# Side-chain replacements in a minibinder against a Fido domain-containing protein

The target was a Fido domain-containing protein.

Target sequence: MIAPPRELQEARNAIKVYDQFDDWSATEEQHLLSAHRLLMSALVDDAGLYRCGNVGVMNNDKVVYMAPPANQVHRLMSNLFAWLKSTNQHPLIVRAVFHYEFEFIHPFSDGNGRMGRLWQSLILSQWRPLLAQLPVESMVHARKIEYYQALNASTRQSDSAPFIEFMLAAILALINDYAGVDTPQVTPPRYPPGHPPGCEPPVSVECRSGAA

Starting minibinder: MKLTSFIVDEDPDSGTRTVRFNYEDDEDDYEDEDFYLIYGGLYVNLDPSDSREEIIRKIRRALRYLLRDSGGSDDENEERVDRILAAVLELLQ

Here is the predicted structure of the unmutated complex.
Amino acid sequence: MIAPPRELQEARNAIKVYDQFDDWSATEEQHLLSAHRLLMSALVDDAGLYRCGNVGVMNNDKVVYMAPPANQVHRLMSNLFAWLKSTNQHPLIVRAVFHYEFEFIHPFSDGNGRMGRLWQSLILSQWRPLLAQLPVESMVHARKIEYYQALNASTRQSDSAPFIEFMLAAILALINDYAGVDTPQVTPPRYPPGHPPGCEPPVSVECRSGAA
Amino acid sequence: MKLTSFIVDEDPDSGTRTVRFNYEDDEDDYEDEDFYLIYGGLYVNLDPSDSREEIIRKIRRALRYLLRDSGGSDDENEERVDRILAAVLELLQ
Repeated sequence: MIAPPRELQEARNAIKVYDQFDDWSATEEQHLLSAHRLLMSALVDDAGLYRCGNVGVMNNDKVVYMAPPANQVHRLMSNLFAWLKSTNQHPLIVRAVFHYEFEFIHPFSDGNGRMGRLWQSLILSQWRPLLAQLPVESMVHARKIEYYQALNASTRQSDSAPFIEFMLAAILALINDYAGVDTPQVTPPRYPPGHPPGCEPPVSVECRSGAA
Repeated sequence: MKLTSFIVDEDPDSGTRTVRFNYEDDEDDYEDEDFYLIYGGLYVNLDPSDSREEIIRKIRRALRYLLRDSGGSDDENEERVDRILAAVLELLQ
């Protein structure tokens, strides 16, 4: 079998994914599966399908957390997309909550990090198209330790606020560095720690109660 | 080498289990009697008849191979192997 080196296959897949970026709706679960199929084509046997195996997520040879059992993934993802379709929260909050819940569910056998970052860009593009061009993936790579610390803190506390605060602060820093971006009239509100009264709870918190 | 995740999967028909380690670094394809590498993943096939000791041996061999160029002392590398192995064994239950 003649296969290209992994780097070349990943680059080809990324080009195909971003060529179709404007055709996908962030709220359509089938579009997520289609994007994963393109992104992971010829890299895994189950591209475009949720995982059947149970997963431990790692960073620097340390296990960060154990993802929900595979038999919960379809239900958890369906609930996440139902929430995404119905939420009235600010798009900056929505994308951060989606990104946190997506990474926690860890629905695919591989490519979850790239998919999560792709989807937050897709969500932002519906609000401010210029913001979809921010180099969020490079920022995450540059601040990988902080990224996983915030994710782990959110998991330990069963609270998305630490992750949301990190991601919002990091995006603000990118905006300040990226010349030519107009300052928004409305500053996104800080998401307070914990589960504040009157706020819609994150969907996956209830779904995770048996997985932790 | 940077591990990003591991997956424990089971074929419901045969009962064969597979442990896959995902990682970011480039590695050439490789095949050993107990594991193989392709497309940035290391796969360990576990027969239903494998004893717990055989399962541990196979996974430990695979992890030592993956971490062979990580630097650090022999003791540090074995601690890394032991931590990952314990987490994998938890999912195999």

Every structure and outcome here was predicted by computer, and none was measured in an experiment.

## I7Q, V8L and L91R

In the starting design, the first baseline, I7 on the binder's first strand lay against target G53, V55 and S109, while V8 shared a backbone hydrogen bond with target N54. L91, on the second helix, covered target N54, V55 and M66.

Predicted binding was greatly reduced. The candidate could not be placed reliably on the target. Polar side chains at 7 and 91 may have spoiled nonpolar packing, but no single replacement can be blamed.

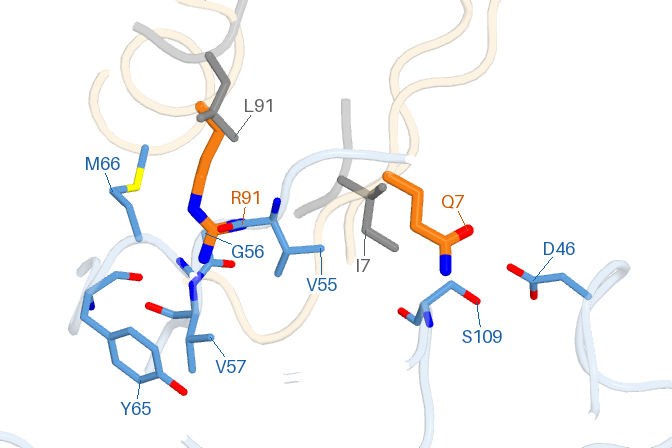
I7Q and L91R overlaid on the baseline pose, with old side chains gray, new ones orange and target residues, including V55, M66 and S109, blue. Only one of the repeated predictions is pictured each time, with dashes for its possible hydrogen bonds; some don't hold up in repeat predictions, and the text doesn't count them.

## D9S

Further along the first strand, D9 rested against target C52 and G53. With serine there, predicted binding was essentially unchanged, and the baseline stayed. S9 only grazed G53, suggesting that the aspartate's packing contributed little.

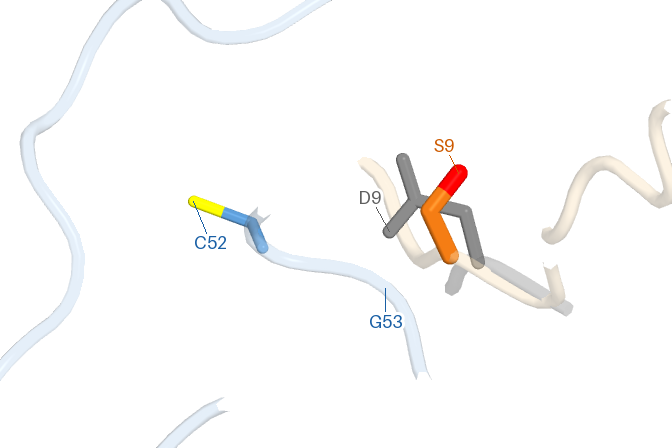
D9S beside target C52 and G53.

## K2S and I7V

Binder loop residue K2 sat near the similarly charged target K144, and I7 touched target G53, V55 and S109. This candidate was superior by the score and became the baseline.

V7 kept the same partners with a smaller branched side chain, while S2 brushed target N60. Relief of repulsion is plausible, but the D9S candidate also separated K2 from K144 without benefit, so valine's fit may have mattered too.

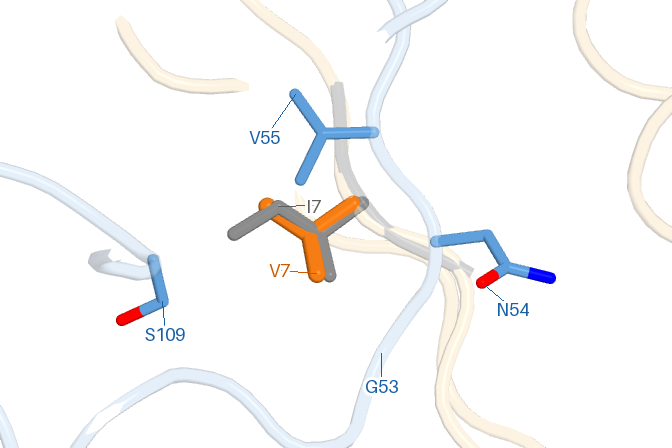
I7V with target G53, V55 and S109.

## M1K and R80F

The binder's M1 had no lasting target contact, and R80, on the second helix, just reached target D61. Computed binding went down sharply, and neither replacement was kept.

K1 found no partner. F80 settled against target M58 and D61, while binder I84 lost contact with D61. Trading a positive charge for an aromatic ring beside an aspartate may have been costly, though M1K could share the blame.

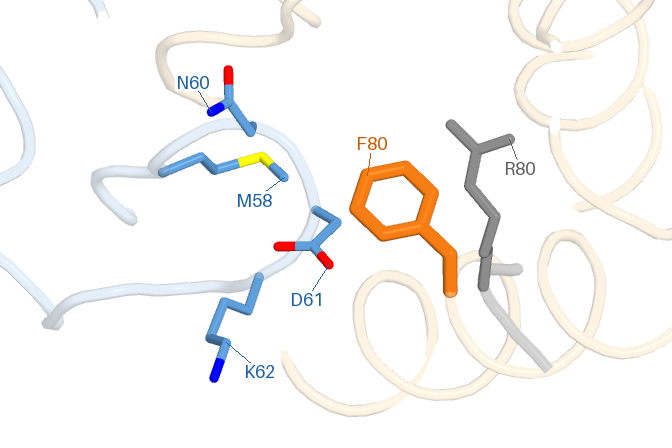
R80F near target M58 and D61.

## R20Y

R20, on the binder's second strand, formed a salt bridge with target D110. The tyrosine candidate was expected to be a weaker binder and was dropped. Y20 hydrogen-bonded to target S109 instead, which apparently did not repay the lost charge pairing.

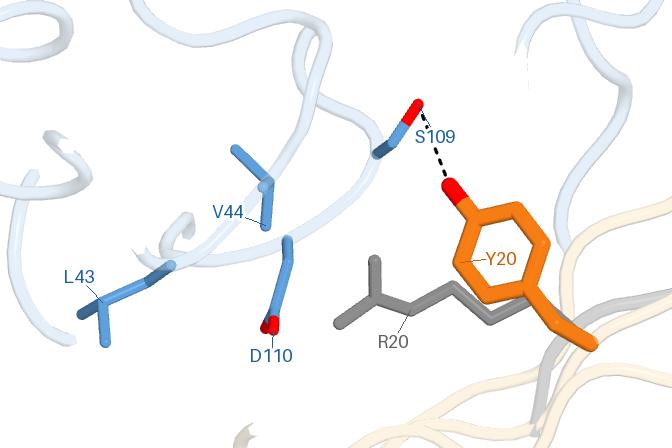
R20Y with target S109 and D110.

## R80H

This time R80, at the fringe of target D61, was replaced alone. Predicted binding was reduced, so arginine stayed.

H80 made the same glancing contact, leaving the loss unexplained by packing. Histidine is mostly neutral and phenylalanine uncharged, so weaker attraction to D61 would fit both candidates.

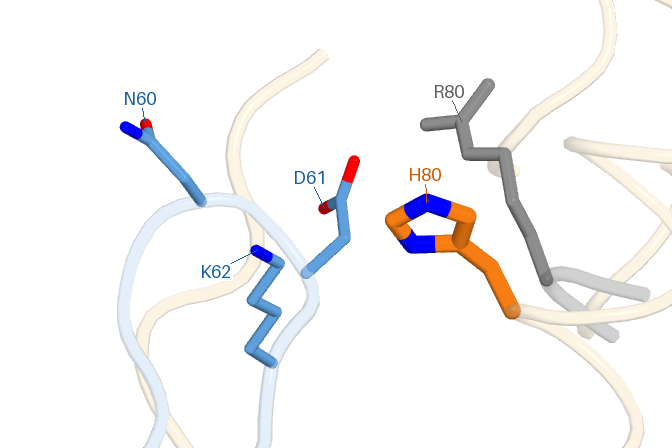
R80H near target N60, D61 and K62.

## F6Y, A87V and E90A

On the first strand, F6 made a backbone hydrogen bond with target G56 and nestled among G56, M58 and M66. On the second helix, A87 skimmed target V63 and M66, and E90 skimmed M66.

The candidate was far inferior by the score and was discarded. No dependable pose emerged. Tyrosine's hydroxyl may suit the methionines poorly, or valine may crowd the helix face, but these effects were not separated.

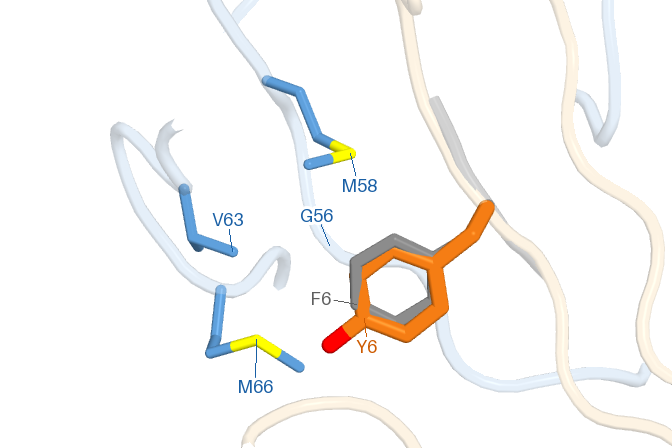
F6Y among target G56, M58 and M66.

## R83E

This replacement reversed the charge of R83, a second-helix residue with no regular partner on the target. Computed binding went up, and E83 entered the baseline.

The glutamate also lacked a steady contact. Elsewhere, binder L3 and L67 came against target D61, L3 adding a hydrogen bond through its backbone, while binder I84 lost touch with D61. The benefit may have been indirect, through altered electrostatics or a shifted pose.

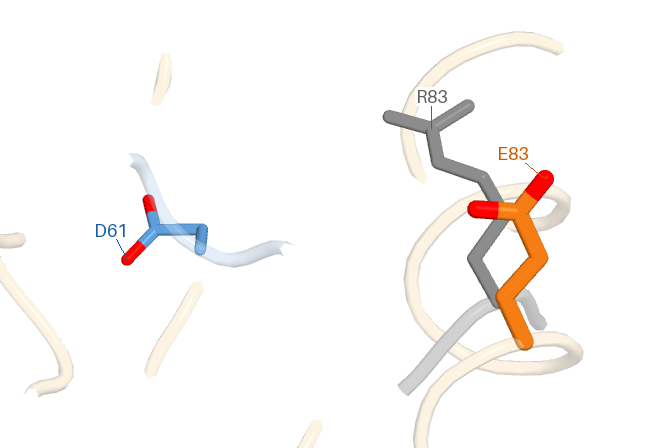
R83E with target D61.

## E24Q, D26Y and L91K

In a binder loop, E24 lightly touched target K144, and D26 lay against target E7 despite their shared negative charge. L91 still covered target N54, V55 and M66.

Predicted binding fell steeply, and the baseline stood. The candidate had no trustworthy placement. Both candidates with a positive charge at 91 fared this way, hinting that the site prefers a nonpolar residue, although each carried other replacements.

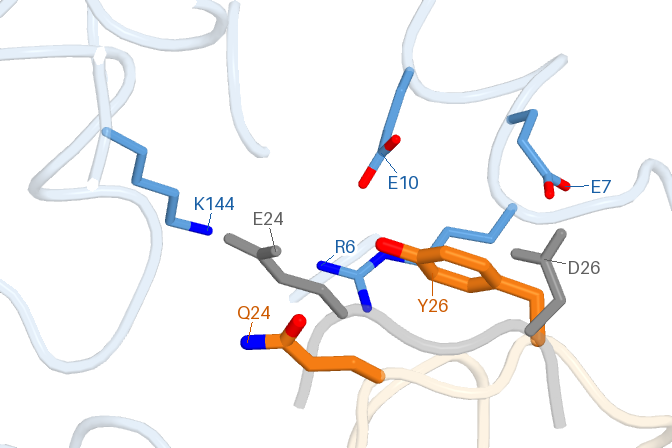
D26Y and E24Q overlaid on the baseline pose near target E7 and K144.

## L3W and E90K

L3, opening the first strand, leaned on target M58 and D61 and hydrogen-bonded to D61 through its backbone. E90 grazed target M66. This candidate was expected to be a much weaker binder and was set aside.

W3 retained only a faint contact with M58, and K90 had no steady one. Tryptophan was possibly too bulky for the leucine's place, though the charge reversal may have contributed.

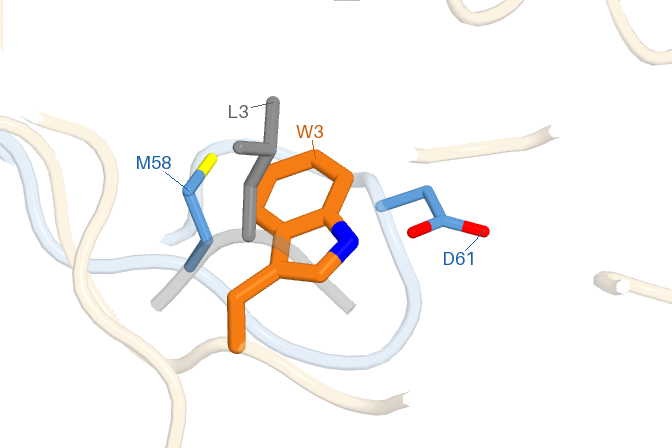
L3W beside target M58 and D61.

## L3E

The same leucine, lying against target M58 and D61, was next replaced alone. Computed binding dropped a long way, so L3 remained.

E3 was modelled at a different spot, touching and hydrogen-bonding to target Y148, close to the negative charge of target E103. A carboxylate probably could not substitute for leucine's nonpolar fit against M58.

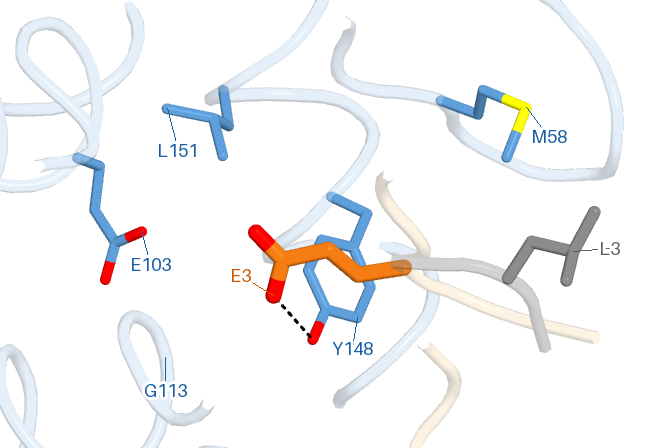
L3E near target E103 and Y148, with the old binder overlaid on the new pose.

## I84E

From the second helix, I84 also pressed on target M58. Glutamate made the candidate far inferior by the score and was not retained. There was no reliable pose to inspect, but a likely cause is the cost of stripping water from a charge placed against methionine.

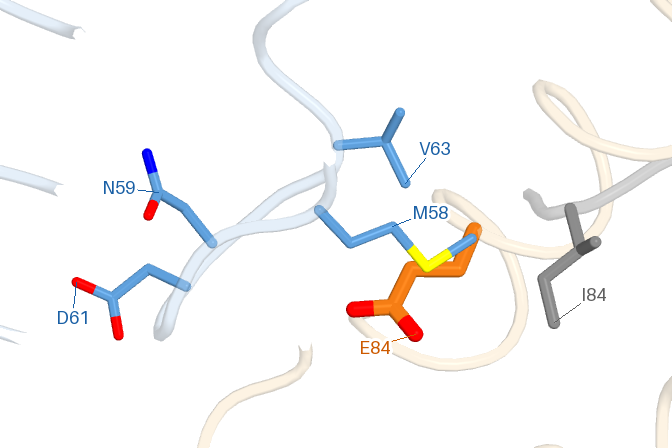
I84E with target M58, D61 and V63.

## Y39R, G41Y and I55V

Binder loop residue Y39 lay against target R6 and L43. Neither G41, on the fourth strand, nor I55, on the first helix, consistently touched the target. Predicted binding was improved, and all three replacements were carried forward.

R39 hydrogen-bonded to the backbones of target P4 and A42, and through its own backbone to R6. Y41 fitted against target R6, V44 and D110, hydrogen-bonding to D110. Meanwhile, binder R20 exchanged its D110 salt bridge for hydrogen bonds to target S109. Binder V55 made no steady contact.

Arginine offers long-reaching hydrogen-bond donors, and tyrosine supplies a ring and hydroxyl where glycine had no side chain. These probably explain the gain, though their shares are unknown.

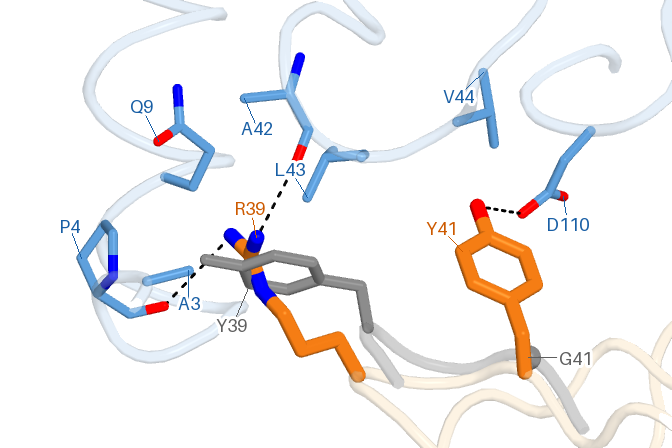
Y39R and G41Y with target P4, A42, V44 and D110.

## F6S, E24Q and R80H

Binder F6 sat among target G56, M58 and M66, E24 now had no stable contact, and R80 brushed target D61. The candidate was expected to bind far more weakly and was dropped.

Its position on the target was uncertain. Serine cannot fill the space of a phenyl ring, making F6S a suspect, but R80H had already been unfavorable alone.

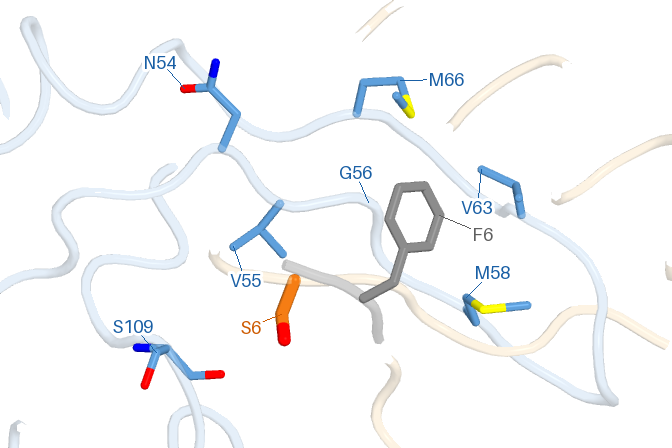
F6S overlaid on the baseline pose near target G56, M58 and M66.

## A87M

By now, binder A87 sat snugly against target V63 and M66. Computed binding went down with methionine, and alanine stayed. M87 touched the same residues, so the contacts offer no clear explanation, though the longer side chain may have been awkward to accommodate.

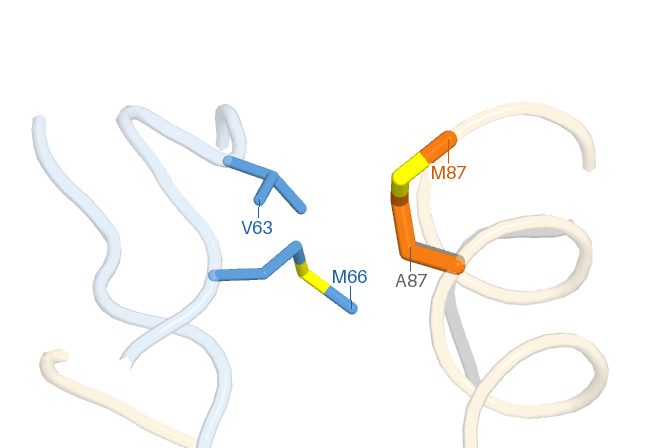
A87M against target V63 and M66.

## S5G, V8I and A87E

On the first strand, S5 lightly touched target V55 through M58, H106 and S109, and V8 paired its backbone with target N54. A87 faced target V63 and M66. Predicted binding was greatly reduced, leaving the baseline in place.

G5 grazed only G56 and M58, I8 kept the backbone bond, and E87 kept alanine's partners. Binder D9 lost target C52 and G53. Flexible glycine may have loosened the strand, or glutamate may have suited its nonpolar neighbors poorly.

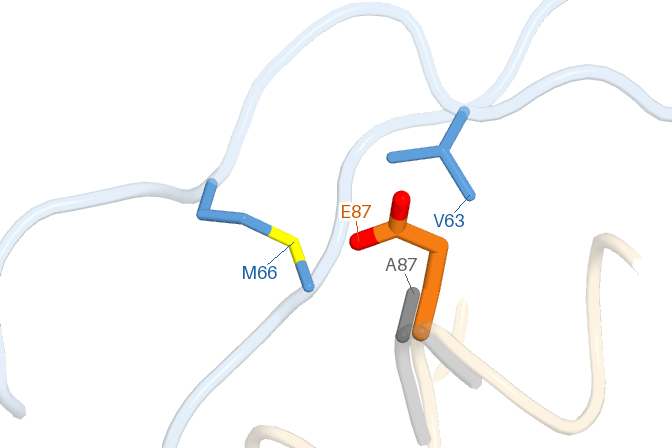
A87E against target V63 and M66.

## The resulting design

The best design carried K2S, I7V, Y39R, G41Y, I55V and R83E, and was far superior to the start by the score. Its confidently predicted interface also included salt bridges from binder E83 to target K62 and from binder D9 to target R208.

Final sequence: MSLTSFVVDEDPDSGTRTVRFNYEDDEDDYEDEDFYLIRGYLYVNLDPSDSREEVIRKIRRALRYLLRDSGGSDDENEERVDEILAAVLELLQ

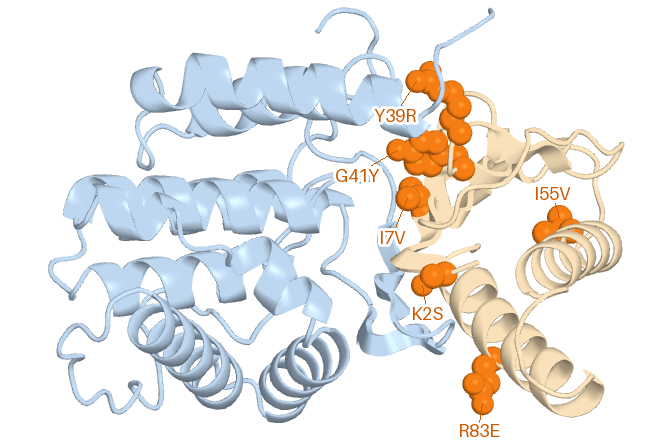
The whole final complex, with the target pale blue, the binder pale orange and side chains that differ from the start as orange spheres.

## What this target wants from a binder

The predictions favored a binder strand whose positions 4, 6 and 8 paired backbones with target M58, G56 and N54. Around it, nonpolar side chains covered the target: leucine at 3 and isoleucine at 84 on M58, phenylalanine at 6 against M58 and M66, valine at 7 on V55, a small alanine at 87 against V63 and M66, and leucine at 91 on M66.

Beyond that core, they favored arginine at binder positions 20 and 80, glutamate at 83, and arginine at 39 together with tyrosine at 41, reaching target P4, R6, A42 and D110.

They argued against glutamate at 3 or 84 and extra bulk at 87. Less certainly, because the replacements came in groups, they disfavored altering F6, enlarging L3 or putting a charge at 87 or 91.